Nanobody replacements at the loop and strand of YajA

An aspartate sits at the heart of this site on the bacterial protein YajA, in the loop that joins a helix to a short strand. The designs below were variants of a nanobody modelled against that surface. All structures and outcomes were computed rather than measured, so every statement about binding is a prediction drawn from a modelled interface.

Target sequence: MIDKPTPEQVKNARVKAGFTQQQAADRFGFTLSAWQAKETTGKTSRGLAAGTYEMLLLLADEHPEYKLTKRN

Starting nanobody: QVQLVESGGALVQPGGSLRLSCAASGFSSGIDKMRWYRQAPGKEREWVAAIRFEGNEKTYEDSVKGRFTISRDDARNTVYLQMNSLKPEDTAVYYCAATPGGPYVIRPGGGGGQHWGQGTQVTVSS

Residues are numbered sequentially along each chain, without an antibody numbering scheme. At the start, binder K33 and R35 in CDR1 formed salt bridges with that aspartate, target D61. CDR2 lay over the target's A17 to Q23 stretch, and the CDR3 backbone paired with the target strand and its flanks, from H63 to R71. All replacements were in the binder, each made on the best design so far and compared with it.

The first design, R107->D/Q114->Y, had lower predicted affinity than the start. Binder R107 had paired with the backbone of target K67 and rested against K67 and T69, while binder Q114 lay against target D61. The variant could not be placed reliably, and neither replacement could be blamed alone.

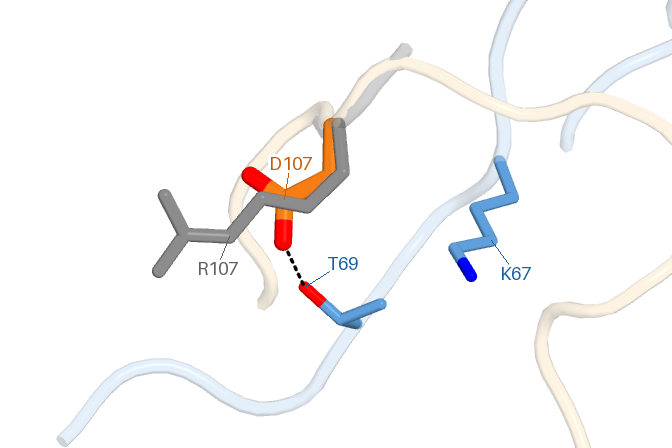
R107->D near target K67 and T69, with the old side chain gray, the new one orange and target residues blue. Throughout, dashed lines are the polar contacts of just the one model drawn; only those that persist from model to model count as bonds in the text.

A50->W in CDR2 was predicted to be severely damaging. The alanine had only grazed target V15, K16 and G18, and no dependable binding arrangement emerged with tryptophan. There was probably too little room for a large ring.

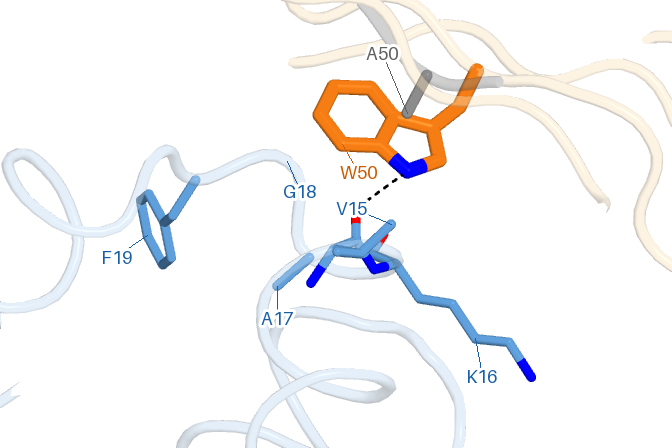
A50->W beside target V15 through F19.

With K33->E, predicted affinity was far lower. The lysine had touched target A17, hydrogen bonded to the L59 backbone and formed a salt bridge with D61. The variant's placement was uncertain, but a glutamate would presumably repel D61 and could not donate a hydrogen bond to a backbone carbonyl.

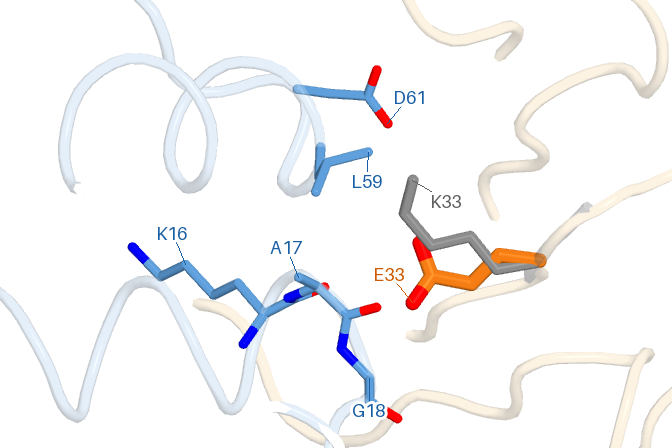
K33->E laid onto the earlier design's pose, near target A17, L59 and D61.

Y104->W in CDR3 was predicted to be neutral. Both rings lay against target L68 and T69, so the larger one apparently added nothing useful. The start remained the best design so far.

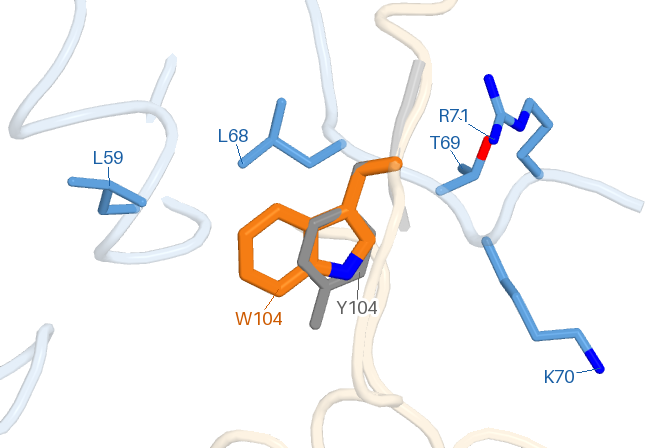
Y104->W with target L59 and L68 through R71.

Next door, V105->Q was predicted to be tolerated, with no gain. Glutamine kept the backbone pairing with target T69 and the contact with R71. Main-chain hydrogen bonds need no particular side chain, which may explain the indifference.

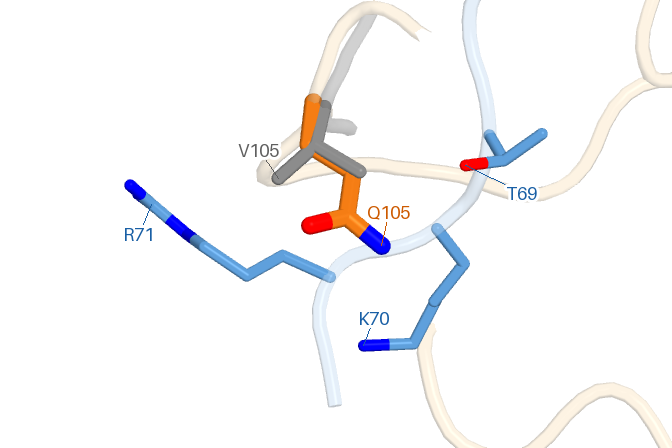
V105->Q alongside target T69, K70 and R71.

T99->R in CDR3 was predicted to be beneficial. Threonine had hydrogen bonded to target D61; arginine formed a salt bridge with it, lay against D61 and L68, and hydrogen bonded to the L68 backbone. Its length and positive charge plausibly suited this acidic spot, although neighbouring contacts shifted and binder K33 lost its own salt bridge. This became the best design so far.

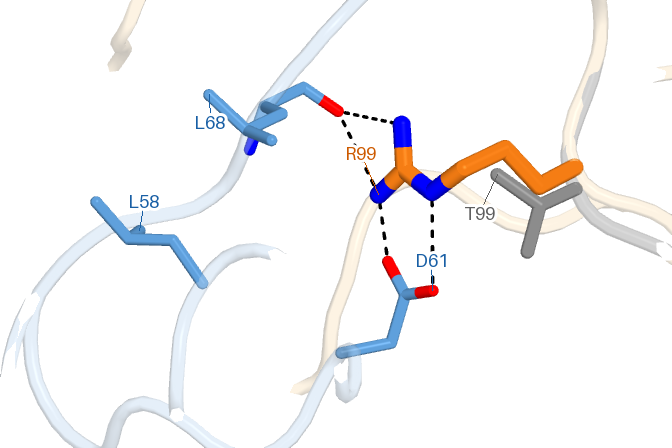
T99->R among target L58, D61 and L68.

On that background, Q114->G gave higher predicted affinity and was carried forward too. Glutamine had leaned on target D61, whereas glycine only brushed L68. Binder K33 regained its salt bridge with D61 and added hydrogen bonds to the target backbone at K16 and A60, though it and binder R35 gave up other backbone bonds. Removing the side chain may have let the basic residues settle better around the aspartate.

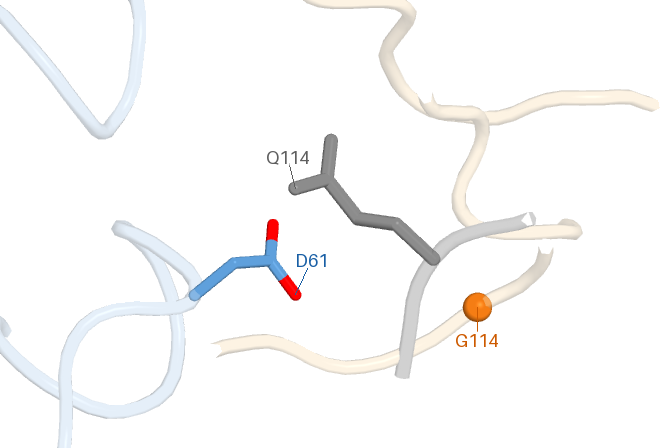
Q114->G next to target D61.

The pair E57->T/R107->T was predicted to be advantageous. Binder E57, which by then lay against target T20, gave way to a threonine that touched G18, F19 and Q23 and hydrogen bonded to Q23. Binder T107 kept the backbone pairing with target K67, lost the packing against it and added a hydrogen bond to T69. Either hydroxyl could have helped, but the effects were not separated. Both replacements joined the best design so far.

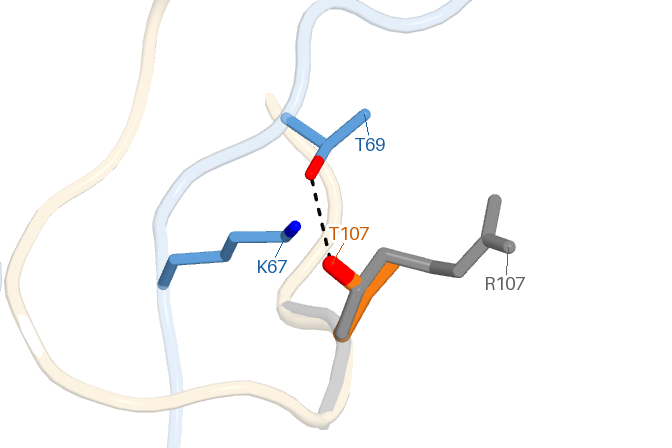
R107->T opposite target K67 and T69.

Predicted affinity was far lower after R52->Y in CDR2. Arginine had lain across target G18 and F19 while hydrogen bonding to the G18 backbone and to Q23. Tyrosine preserved the packing but neither bond, suggesting that covering this patch was not enough.

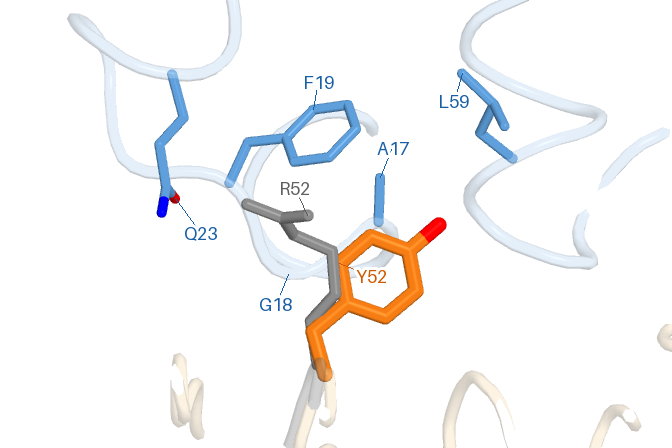
R52->Y with target A17, G18, F19, Q23 and L59.

Y104->I was predicted to be deleterious. Isoleucine still touched target L68 and T69, but binder Y37 lost a hydrogen bond to target E62 and binder V105 lost packing against T69, while binder S28 gained a bond to target K70. Given the earlier result with tryptophan, a broad aromatic face may fit here better than a branched chain.

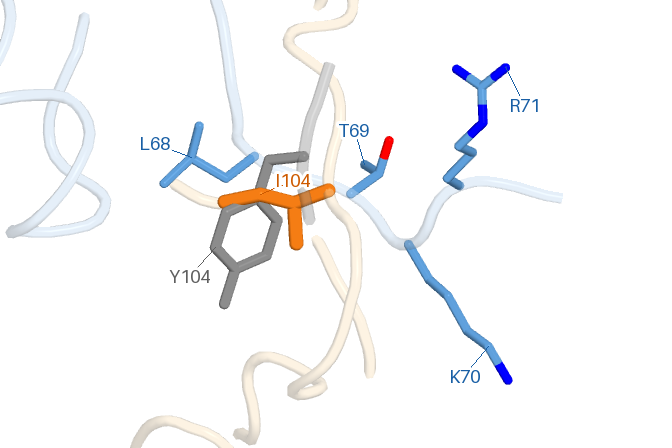
Y104->I beside target L68 through R71.

The design carrying T59->Q had essentially unchanged predicted affinity and was not kept. Both side chains rested on target V15 and G18, and a hydrogen bond to the V15 backbone was traded for one to the F19 backbone, apparently an even exchange.

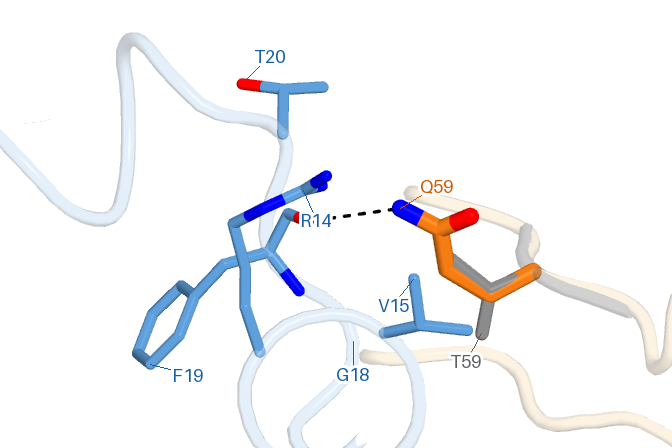
T59->Q near target V15, G18 and F19.

Together, R52->L/Y104->P were predicted to be strongly deleterious. Leucine stayed against target G18 and F19 without arginine's hydrogen bonds. Proline touched target L68 but no longer T69, and binder Y37 again lost its bond to target E62. Other replacements had shown both positions to be sensitive, so the loss could not be assigned to either one.

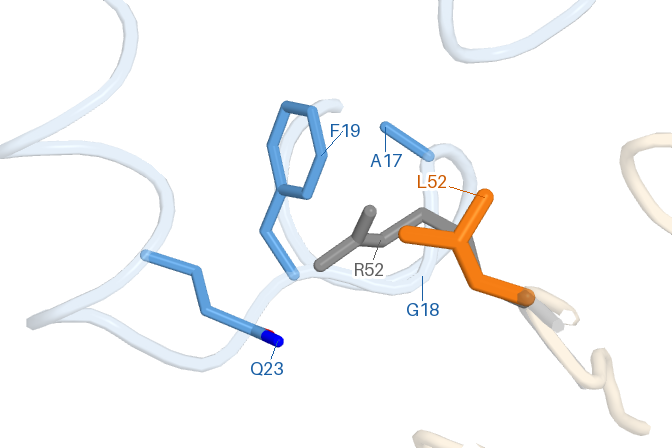
R52->L facing target A17, G18, F19 and Q23.

V105->D was predicted to be neutral, and valine stayed. Aspartate held the backbone pairing with target T69 and gained a salt bridge with R71, but lost packing against T69. The cost of drawing charged groups out of water may have offset the new attraction.

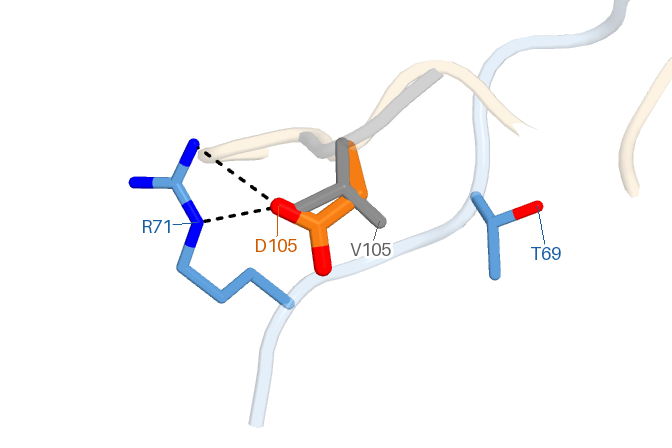
V105->D with target T69 and R71.

Further along CDR3, P108->E left predicted affinity about the same. Proline had only skimmed target E65, Y66 and K67, and glutamate settled against Y66. That contact seemed to contribute little, and proline was retained.

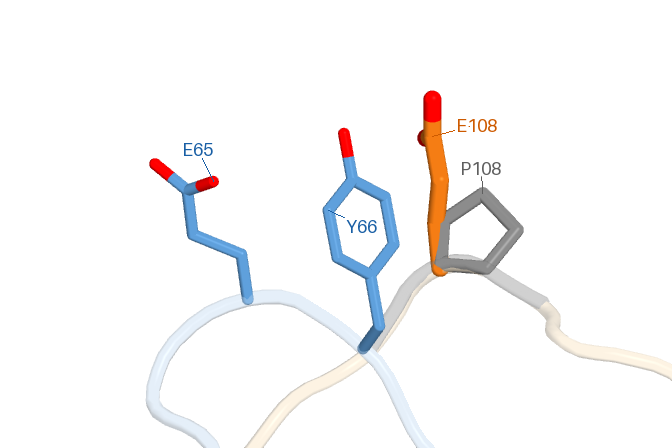
P108->E near target E65 and Y66.

R52->E was predicted to be highly damaging. No reliable complex was obtained, so the new contacts were unknown. Glutamate cannot donate hydrogen bonds as arginine could to target G18 and Q23, a likely reason that also fits the loss of those bonds with tyrosine and leucine.

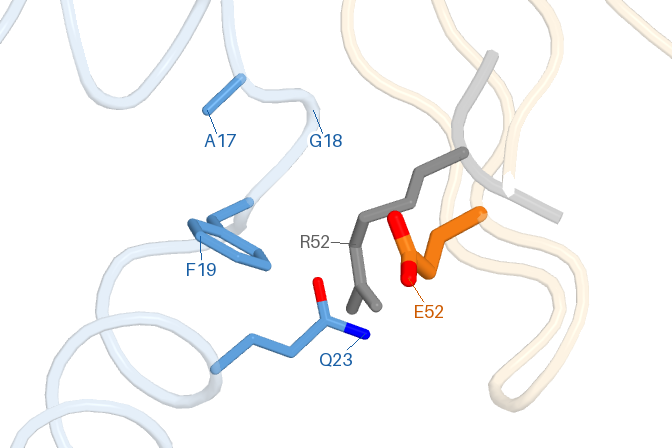
R52->E beside target A17, G18, F19 and Q23.

T59->K was predicted to be tolerated but brought no advantage. Lysine kept the contacts with target V15 and G18, lost the hydrogen bond to the V15 backbone and put a positive charge near target R14. The contacts did not explain why this cost so little.

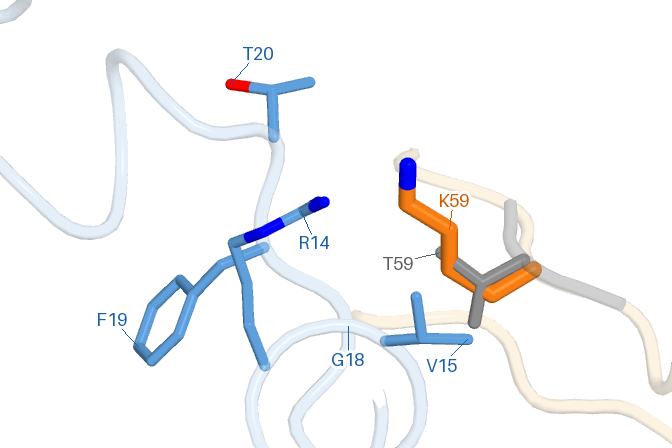
T59->K among target R14, V15 and G18.

The best design overall carried E57->T/T99->R/R107->T/Q114->G. Its predicted affinity was far higher than that of the start, and its interface was modelled with confidence.

Final nanobody: QVQLVESGGALVQPGGSLRLSCAASGFSSGIDKMRWYRQAPGKEREWVAAIRFEGNTKTYEDSVKGRFTISRDDARNTVYLQMNSLKPEDTAVYYCAARPGGPYVITPGGGGGGHWGQGTQVTVSS

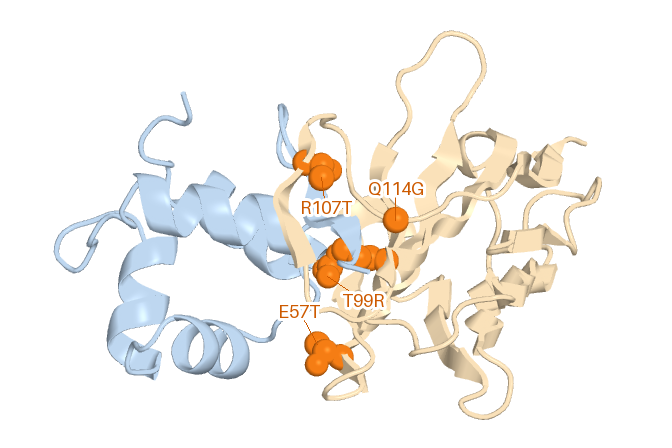
The whole final complex, with the target pale blue, the binder pale orange and side chains that differ from the start as orange spheres.

The predictions favored a binder that surrounded target D61 with positive side chains, here K33, R35 and R99, with glycine rather than glutamine nearby at binder position 114. Over target G18, F19 and Q23, they favored arginine at binder position 52, which supplied both packing and hydrogen bonds. Along the target strand, CDR3 backbone pairing carried much of the interface, supported by an aromatic residue at binder position 104 against target L68 and T69. Threonines at binder positions 57 and 107 were favored as a pair, within hydrogen bonding reach of target Q23 and T69.

Binder positions 59, 105 and 108 accepted the polar or charged residues tried without predicted gain. The binder changes that the predictions argued against were a bulky ring at 50, a negative charge at 33, giving up the arginine at 52 or the aromatic ring at 104, and the combination of aspartate at 107 with tyrosine at 114.